Interviewer: How does an antibody grip a patch where positive and negative side chains crowd together, with little exposed hydrophobic surface between them? That is the problem on this endonuclease from a Marinimicrobia bacterium.

The target sequence is MYYTYVLRSIDGKHRYVGHCKNLNSQLNQHNSKNVKATRYNRPWKIVFSEKFKSINDAIYRERFFKSANGQNWLDEKGY

The starting antibody Fv is VH: EVQLQQSGGELAKPGASVKMSCKSSGYTFTNFNMHWAKQAAGAGLEWIGYIYPDDGTAAYNAAFKGKATLAADKSSSTAYMAAAALTSEDSAVYYCARLRWTRLDYWGQGTTLTVSS VL: DVLMTQAPLTLPVSLGDQASISCRSSQALLSSDGNTFLEWYLQKPGQSPALLIYKVSNRASGVPDRFSGSGSGTDFTLKISRVEAEDLGVYYCFQSSKSPYTFGGGTKLEIK

Backbone model:
């Protein structure tokens, strides 16, 4: 199983979108010093996720969330 | 439509405590941080802090630590600010404001607190 | 703390004039992710503040295009190309790049 996920910093001002096999493990990695894209605005929370059987579907959904339409969808929901 | 309805004005004596409310409607209360600000008469705005209603995580301006306490009740979609050990310097209008991603896009109408000297 | 200094404190104008309001921060507002969290709010007489501009130059929904924001680093400007009666009130800049978040002291836009 694969996940597309959305993180927010605790102050709500920063967002990150990714995909993974394990949500808890991935969140722990983002909150460590080892993930370049997210190290500066720790700590992070998972605010949204979707589960997929296919990694390609999870990647496709991630690309949608990174697009202008996807960003608008996330903003409307408060993610 | 998004609305933030704040509780009515308060008159308090020095040394007392007050708790004011900010009831939200028209959006998912738990998805957005709620900020609080103070505006004393003849002065500008001062940021107090925020609360994330989903889990109650709060952050405070150090100037208000020990003075203000932020809380949220998910079942009533209501944020609260309490202030203790009141002095005349706490007399002000207090606002709640919703954070939508990077900006305070909706503000309550304000609650006037008057602390008699 | 980041000190936000606005100028002028009072700005008398005639309707239809261009208006320009300055906001200067005591520290650069560029955060580590490249964003500058600098906002402008208008408080009309008897009302609560309302968002005009966020992230320096982005207009909030419903804000007329006669409002524009610009700037970088420590120097920021709000411009109104043609002042209307509904624009009167006190303008505040606000930074949320560095805790504690801080407001400018305000600029009162009023009719000559």
């Amino acid at each position: 199983m694969y996940y597309t996920y959305v993180l927010r910093s605790i102050d709500g001002k920063h967002r990150y979108v990714g995909h993974c096999k394990n949500l808890n493990s991935q969140l722990n990695q983002h909150n460590s010093k080892n993930v370049k894209a997210t190290r500066y605005n720790r700590p992070w929370k998972i605010v949204f996720s979707e589960k997929f059987k296919s990694i390609n579907d999870a990647i496709y959904r991630e690309r949608f969330f990174k697009s202008a339409n996807g960003q608008n969808w996330l903003d409307e929901k408060g993610y | 439509e998004v609305q933030l309805q704040q509780s009515g004005g308060e008159l308090a004596k020095p040394g007392a405590s007050v708790k004011m409310s900010c009831k939200s409607s028209g959006y998912t209360f738990t998805n957005f941080n709620m900020h609080w600000a103070k505006q004393a008469a003849g002065a500008g705005l001062e940021w107090i802090g925020y609360i994330y209603p989903d889990d109650g995580t709060a952050a405070y301006n150090a100037a208000f630590k020990g003075k203000a306490t932020l809380a949220a009740d998910k079942s009533s979609s209501t944020a609260y600010m309490a202030a203790a050990a009141l002095t005349s310097e706490d007399s002000a209008v207090y606002y709640c404001a919703r954070l939508r991603w990077t900006r305070l896009d909706y503000w309550g109408q304000g609650t006037t607190l008057t602390v008699s000297s | 703390d980041v000190l936000m200094t606005q100028a002028p404190l009072t700005l008398p104008v005639s309707l239809g004039d261009q208006a320009s309001i300055s906001c200067r921060s005591s520290q650069a507002l560029l955060s580590s992710d490249g964003n500058t969290f600098l906002e402008w709010y208008l408080q009309k007489p008897g009302q609560s503040p309302a968002l005009l501009i966020y992230k320096v130059s982005n207009r909030a929904s419903g804000v007329p295009d006669r409002f524009s924001g610009s700037g970088s680093g420590t120097d920021f400007t709000l411009k109104i190309s043609r002042v209307e009666a509904e624009d009167l009130g006190v303008y505040y800049c606000f930074q949320s790049s560095k805790s504690p978040y801080t407001f400018g002291g305000g600029t009162k836009l009023e009719i000559k």

Designer: It has to match polar groups while fitting closely against loops and backbone. Every structure here is a model, and every verdict on binding is a prediction drawn from it, not a measurement. H: and L: mark the antibody's heavy and light chains, each numbered sequentially; unprefixed residues belong to the target.

Interviewer: What happens with L:Phe37Gln + L:Tyr101Asp?

Designer: L:Phe37, in CDR-L1, rests against Lys13 and His14, while L:Tyr101, in CDR-L3, grazes Asp11 and Lys13. The pair is predicted to be deleterious, so the starting design remains the running best. No reliable binding geometry emerges. Removing the rings may leave Lys13 unsupported, and the new aspartate could repel Asp11.

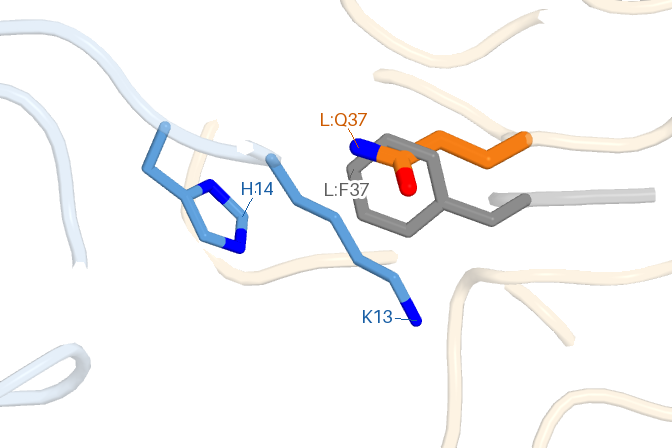
L:Phe37Gln beside Lys13 and His14, with the old side chain gray, the new one orange and target residues blue. Dashes in these pictures mark polar contacts in a single prediction; the discussion ignores those that don't recur across predictions.

Interviewer: And H:Asp54Leu + H:Trp101Arg + H:Leu104Ile?

Designer: Only H:Trp101, in CDR-H3, has steady target contacts, lying against Arg8, Arg15 and Asp75. Predicted affinity rises sharply, and this mutant becomes the running best. H:Arg101 forms a salt bridge with Asp75, despite the like charge of Arg15 nearby, while the other new residues make no lasting contact.

H:Asn33 gains a hydrogen bond to Arg8, and H:Tyr52 moves from Lys45 to Arg8. A backbone hydrogen bond to Lys13 appears at L:Ser96 and disappears at H:Thr102. The salt bridge is a plausible cause, but the three replacements arrive together, so none can claim the gain alone.

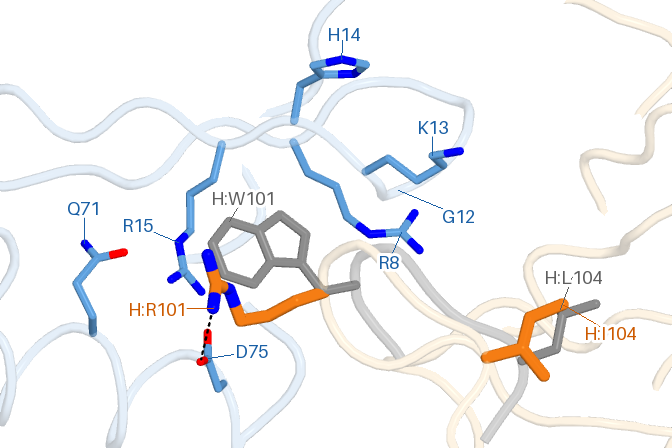
H:Trp101Arg + H:Leu104Ile, with target residues including Arg8, Arg15 and Asp75.

Interviewer: What about L:Ser31Thr + L:Ser32Asn?

Designer: In CDR-L1, L:Ser31 brushes His14 and L:Ser32 sits against Tyr40. The pair is predicted to be beneficial and joins the running best. L:Asn32 still meets Tyr40, L:Thr31 has no steady partner, and L:Asp33 loses its packing against His14. These contacts don't explain the gain.

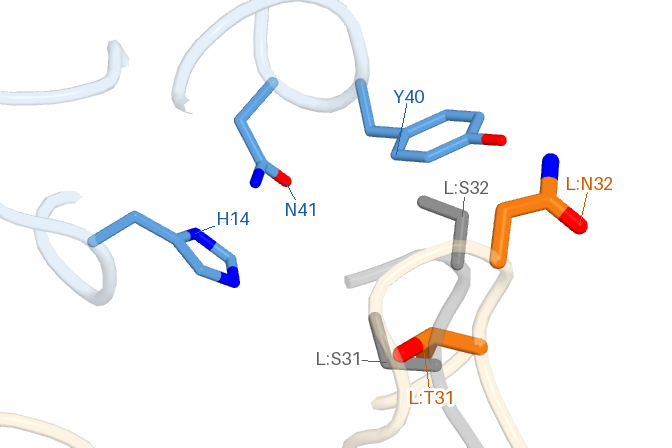
L:Ser31Thr + L:Ser32Asn near His14, Tyr40 and Asn41.

Interviewer: How does H:Leu99Gly + L:Asn32Ser fare?

Designer: H:Leu99, in CDR-H3, fits against Gly12 and Lys13, and L:Asn32 touches Tyr40. Predicted affinity falls steeply, with no dependable placement on the target. Glycine probably leaves a gap and loosens the loop, though the mutant also undoes an adopted replacement.

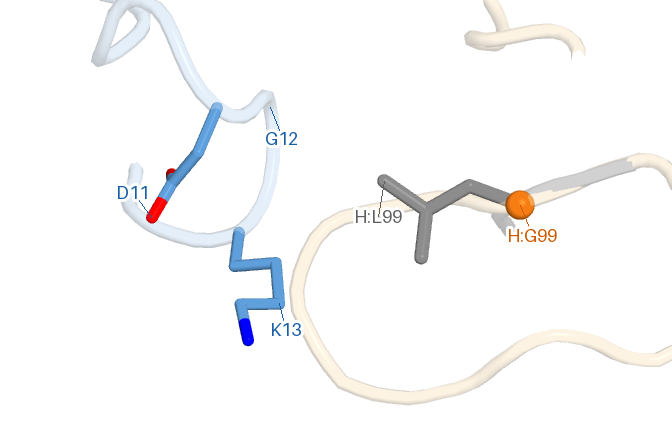
H:Leu99Gly overlaid on the earlier pose, near Asp11, Gly12 and Lys13.

Interviewer: Take H:Tyr52Trp + H:Arg100Asp + L:Asp33Glu.

Designer: H:Tyr52, in CDR-H2, leans on Arg8, and H:Arg100 skims Asp75 and Glu76. L:Asp33 hydrogen-bonds to His14 and Asn41 and rests against Tyr40. The combination is predicted to diminish binding greatly, and its orientation is uncertain. An aspartate facing two acidic residues may be repelled, while glutamate's extra length could misalign the hydrogen bonds.

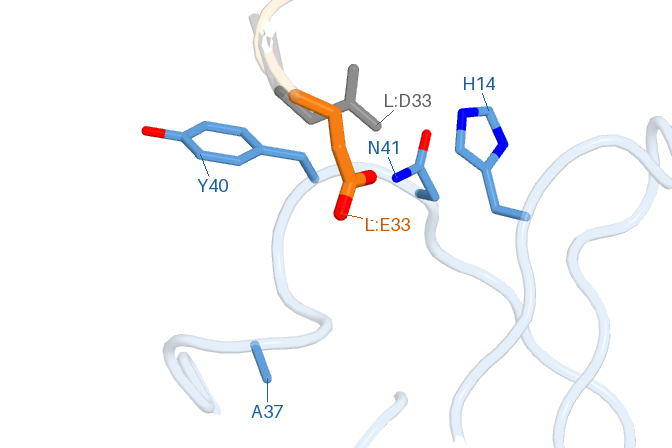
L:Asp33Glu superimposed on the earlier pose, by His14, Tyr40 and Asn41.

Interviewer: And L:Asp33Asn + L:Asn35Tyr + L:Tyr101Leu?

Designer: Besides L:Asp33's hydrogen bonds, this involves L:Asn35's slight contact with His14 and L:Tyr101's with Asp11 and Lys13. It is predicted to be strongly deleterious, and no trustworthy complex results. Asparagine keeps aspartate's size but swaps an acceptor oxygen for a donor group, which may not suit those partners. The new tyrosine could also crowd the loop.

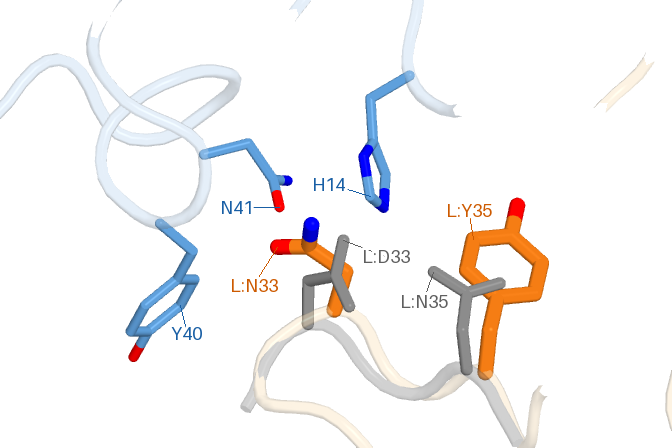
L:Asp33Asn + L:Asn35Tyr laid onto the earlier pose, near His14, Tyr40 and Asn41.

Interviewer: What does H:Phe32Thr + H:Arg101His do?

Designer: H:Phe32, in CDR-H1, covers Lys77 and Gly78, and H:Arg101 pairs with Asp75. Predicted affinity falls a long way. The antibody shifts, and H:Thr32 has no steady contact. H:His101 still touches Asp75 and hydrogen-bonds to its backbone, but the salt bridge is gone, as are H:Asn31's contacts with Lys77 and Gly78. Histidine, shorter and mostly uncharged, seems a poor substitute, though the lost phenyl ring may matter too.

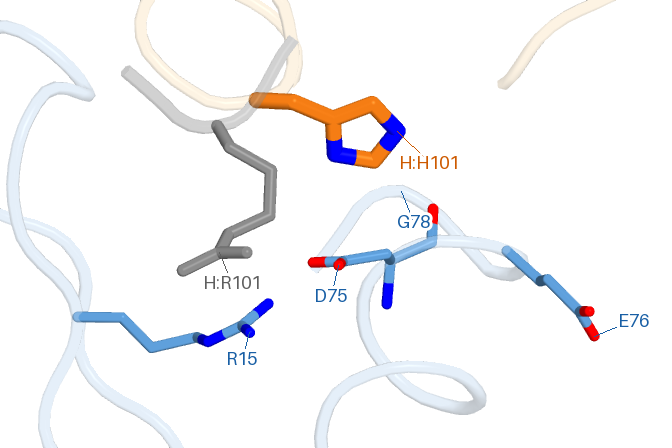
H:Arg101His with Arg15, Asp75, Glu76 and Gly78.

Interviewer: Consider H:Phe32Met + H:Tyr50Ile + L:Asn32Ser.

Designer: The old residues meet Lys77 and Gly78, Asp11, and Tyr40, respectively. The mutant is predicted to diminish binding severely and has no well-defined position. Flexible methionine and branched isoleucine may both fail to reproduce a flat aromatic face.

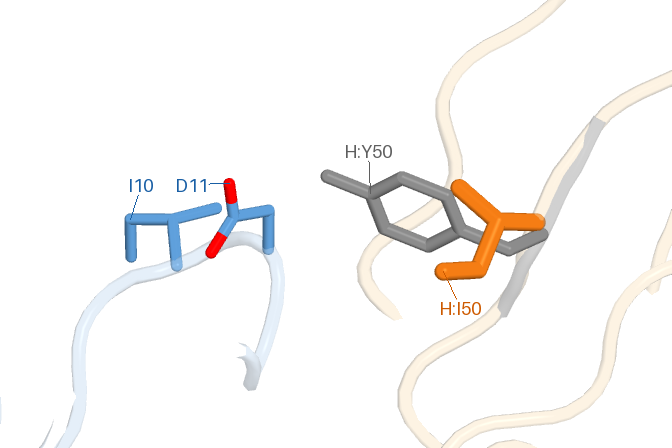
H:Tyr50Ile overlaid on the earlier pose, beside Ile10 and Asp11.

Interviewer: What about L:Asp33Pro + L:Tyr101Phe?

Designer: L:Asp33 bonds to His14 and Asn41, whereas L:Tyr101 only grazes Asp11 and Lys13. Predicted affinity falls substantially. Proline merely brushes His14 and Asn41, and phenylalanine brushes Asp11. H:Tyr50 gains hydrogen bonds to the backbone of Ile10 and Asp11, but H:Asn33 and H:Tyr52 let go of Arg8. Proline's side chain cannot hydrogen-bond, which likely contributes.

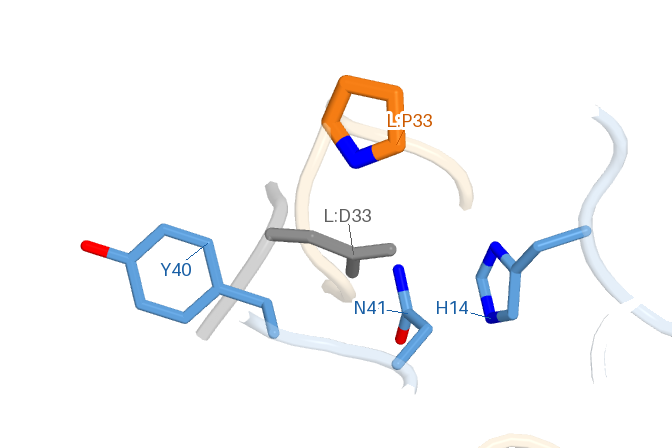
L:Asp33Pro beside His14, Tyr40 and Asn41.

Interviewer: And H:Leu99Glu + L:Asp33Ser + L:Ser96Gln?

Designer: H:Leu99 lies against Gly12 and Lys13, L:Asp33 engages His14 and Asn41, and L:Ser96, in CDR-L3, hydrogen-bonds to Lys13 through both side chain and backbone. This is predicted to be highly deleterious, leaving the binding mode unresolved. Glutamate may bury a charge, serine may fall short, and glutamine may crowd Lys13.

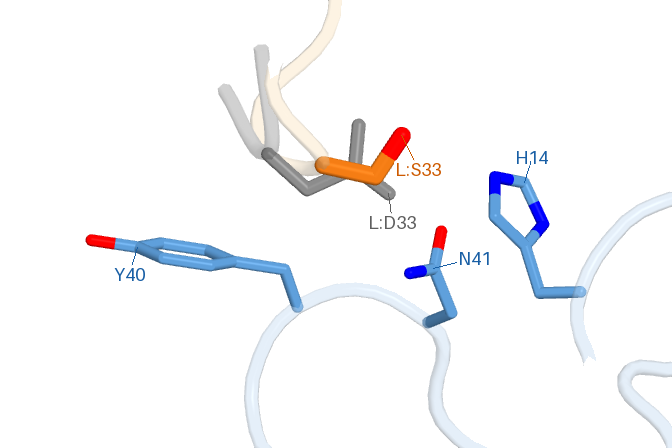
L:Asp33Ser placed on the earlier pose, near His14, Tyr40 and Asn41.

Interviewer: How about H:Phe32Leu + H:Tyr52Ile + H:Leu99Val?

Designer: These positions contact Lys77 and Gly78, Arg8, and Gly12 and Lys13, in that order. Predicted affinity falls drastically, without a convincing fit. All the new residues are hydrophobic but smaller, suggesting that hydrophobicity cannot stand in for shape.

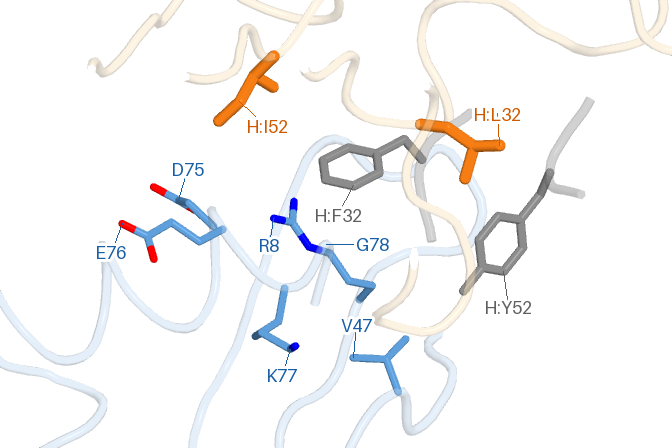
H:Phe32Leu + H:Tyr52Ile, with target residues including Arg8, Lys77 and Gly78.

Interviewer: What follows from H:Arg101Tyr + L:Asp33Pro + L:Phe37Trp?

Designer: H:Arg101 holds Asp75, L:Asp33 holds His14 and Asn41, and L:Phe37 lies against Lys13 and His14. The set is predicted to diminish binding heavily. In a shifted complex, H:Tyr101 rests on Arg8 and Arg15, much as the original tryptophan does. Proline just grazes Asn41, and L:Trp37 keeps only Lys13. The salt bridges to Asp75 and from H:Asp55 to Lys45 both vanish, so lost polar pairing is a likely cost.

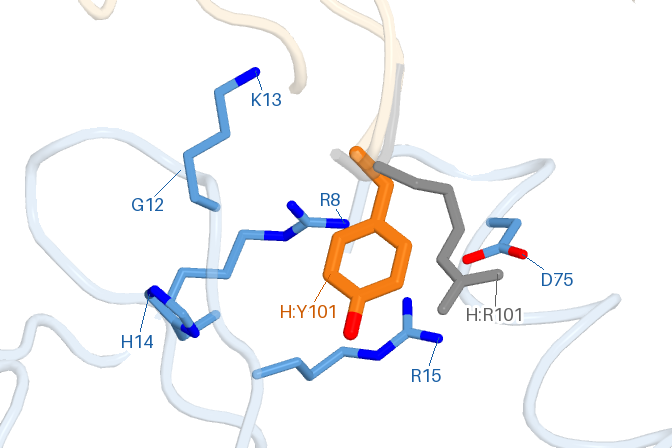
H:Arg101Tyr, with target residues including Arg8, Arg15 and Asp75.

Interviewer: Take H:Asn31Asp + H:Leu99Ile + L:Ser96Ala.

Designer: H:Asn31 hydrogen-bonds to the Lys77 backbone and touches Gly78; the other two meet Lys13, with H:Leu99 also against Gly12. A large fall in affinity is predicted, and the docking is unreliable. Aspartate lacks asparagine's donor group, alanine lacks serine's hydroxyl, and isoleucine branches closer to the backbone. Any of these could matter.

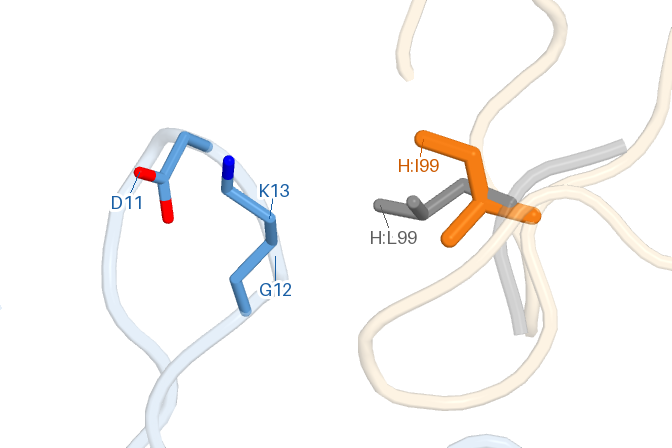
H:Leu99Ile superimposed on the earlier pose, by Asp11, Gly12 and Lys13.

Interviewer: And H:Phe32Trp + H:Tyr50Arg + H:Leu99Phe?

Designer: H:Phe32 covers Lys77 and Gly78, H:Tyr50 meets Asp11, and H:Leu99 meets Gly12 and Lys13. The mutant is predicted to be very deleterious, with no credible arrangement. Arginine could in principle pair with Asp11, but the bulkier rings may not fit so close to the target's backbone.

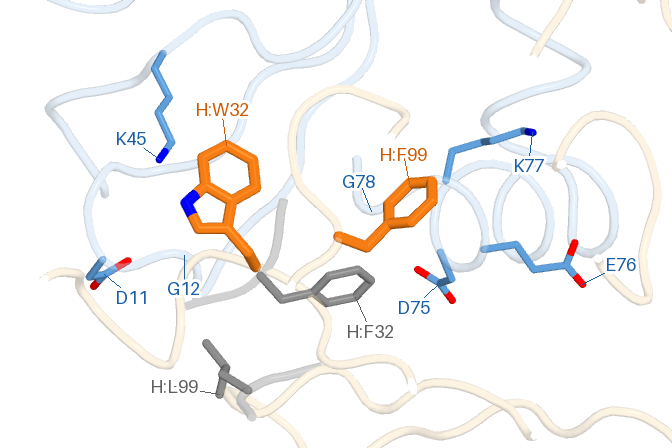
H:Phe32Trp + H:Leu99Phe, with target residues including Gly12, Lys77 and Gly78.

Interviewer: What about H:Leu99Gly + L:Leu38Phe?

Designer: H:Leu99 contacts Gly12 and Lys13, while L:Leu38 has no steady target partner. Predicted affinity again falls steeply, and the placement is doubtful. Two poor mutants now share this glycine, which points toward the missing leucine, although L:Phe38 could disturb the antibody's own packing.

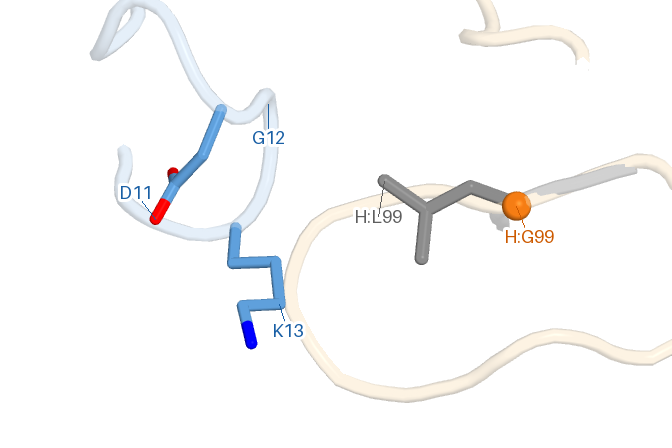
H:Leu99Gly laid onto the earlier pose, beside Asp11, Gly12 and Lys13.

Interviewer: How does H:Phe32Leu + H:Tyr50Phe + H:Arg101Lys compare?

Designer: The old partners are Lys77 and Gly78, Asp11, and Asp75, respectively. It is predicted to diminish binding, though less severely. H:Leu32 keeps only Gly78, and H:Phe50 touches Ile10 and Asp11. H:Lys101 reaches Asp75 without a salt bridge, and the Arg8 contacts and Lys45 salt bridge disappear despite new backbone hydrogen bonds elsewhere. Arginine's broad, forked tip may offer something that positive charge alone does not.

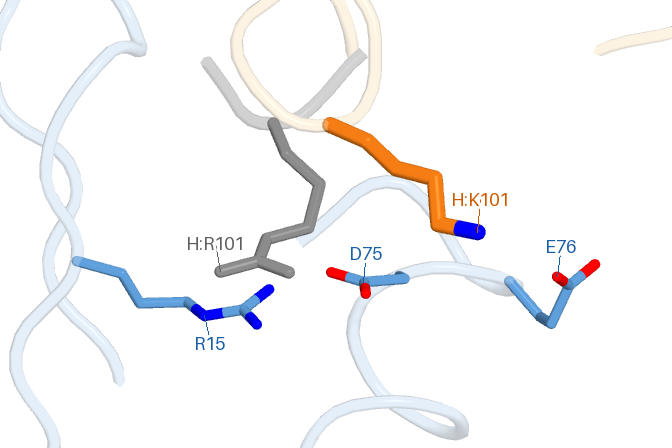
H:Arg101Lys with Arg15, Asp75 and Glu76.

Interviewer: And H:Tyr50Phe + L:Asp33Thr + L:Phe37Ala?

Designer: H:Tyr50 touches Asp11, L:Asp33 bonds to His14 and Asn41, and L:Phe37 supports Lys13 and His14. This is predicted to be strongly deleterious, and no clear pose emerges. Since H:Phe50 allows a defined complex in the previous mutant, suspicion falls more on the light chain, where both replacements alter partners of His14.

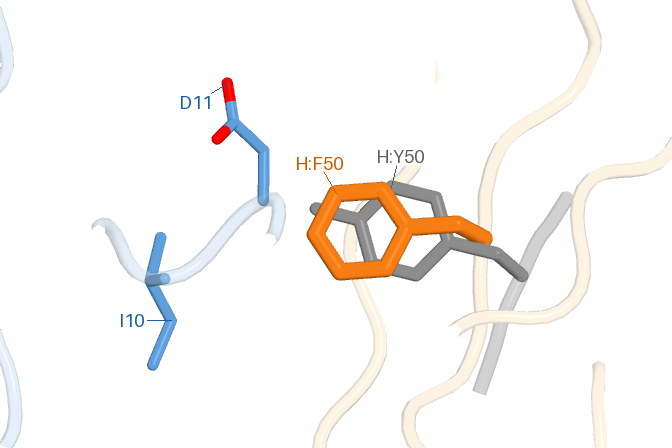
H:Tyr50Phe beside Ile10 and Asp11.

Interviewer: What about H:Tyr52Asn + H:Arg100Leu + L:Asp33Tyr?

Designer: H:Tyr52 leans on Arg8, H:Arg100 skims Asp75 and Glu76, and L:Asp33 sits among His14, Tyr40 and Asn41. Predicted affinity falls sharply, with the geometry left uncertain. Tyrosine may be too large for aspartate's niche, while the other replacements remove a ring beside Arg8 and a positive charge near the acids.

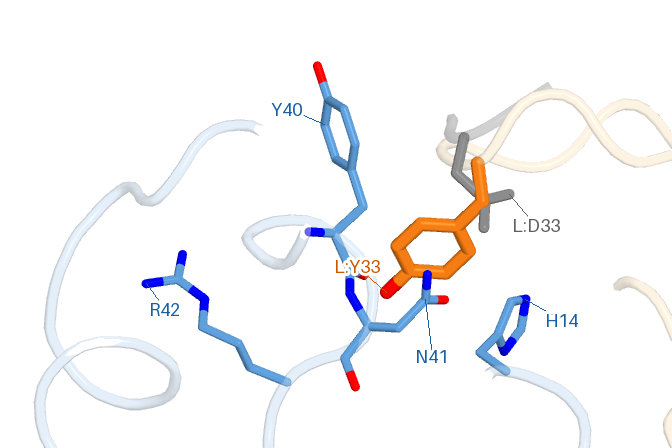
L:Asp33Tyr overlaid on the earlier pose, near His14, Tyr40, Asn41 and Arg42.

Interviewer: Which design comes out best overall?

Designer: The one carrying H:Asp54Leu + H:Trp101Arg + H:Leu104Ile + L:Ser31Thr + L:Ser32Asn. Its interface is confidently modelled, and its predicted affinity is far above the starting design's.

Its sequence is VH: EVQLQQSGGELAKPGASVKMSCKSSGYTFTNFNMHWAKQAAGAGLEWIGYIYPLDGTAAYNAAFKGKATLAADKSSSTAYMAAAALTSEDSAVYYCARLRRTRIDYWGQGTTLTVSS VL: DVLMTQAPLTLPVSLGDQASISCRSSQALLTNDGNTFLEWYLQKPGQSPALLIYKVSNRASGVPDRFSGSGSGTDFTLKISRVEAEDLGVYYCFQSSKSPYTFGGGTKLEIK

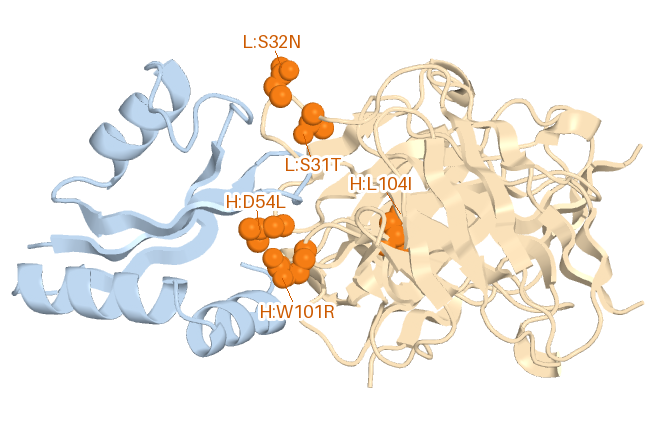
The whole final complex, with the target pale blue, the antibody pale orange and side chains that differ from the start as orange spheres.

Interviewer: So what does this target want from a binder?

Designer: The predictions favor well-placed polar partners around a snug center. They favor H:Arg101 against Asp75, H:Asp55 and H:Thr57 against Lys45, and the short carboxylate of L:Asp33 between His14 and Asn41, with L:Asn32 beside Tyr40. Small hydrogen-bonding residues suit the other polar contacts: H:Asn31 at the Lys77 backbone, H:Asn33 at Arg8 and the Asp11 backbone, and L:Ser96 at Lys13.

For packing, they favor H:Leu99 against Gly12 and Lys13, with aromatic rings at H:Phe32 over Lys77 and Gly78, H:Tyr50 on Asp11, H:Tyr52 on Arg8, and L:Phe37 on Lys13 and His14.

They disfavor reshaping H:Leu99, replacing L:Asp33, stripping away those rings, or exchanging H:Arg101 even for lysine. Every mutant combines replacements, so these preferences are inferences, best supported where different combinations point the same way.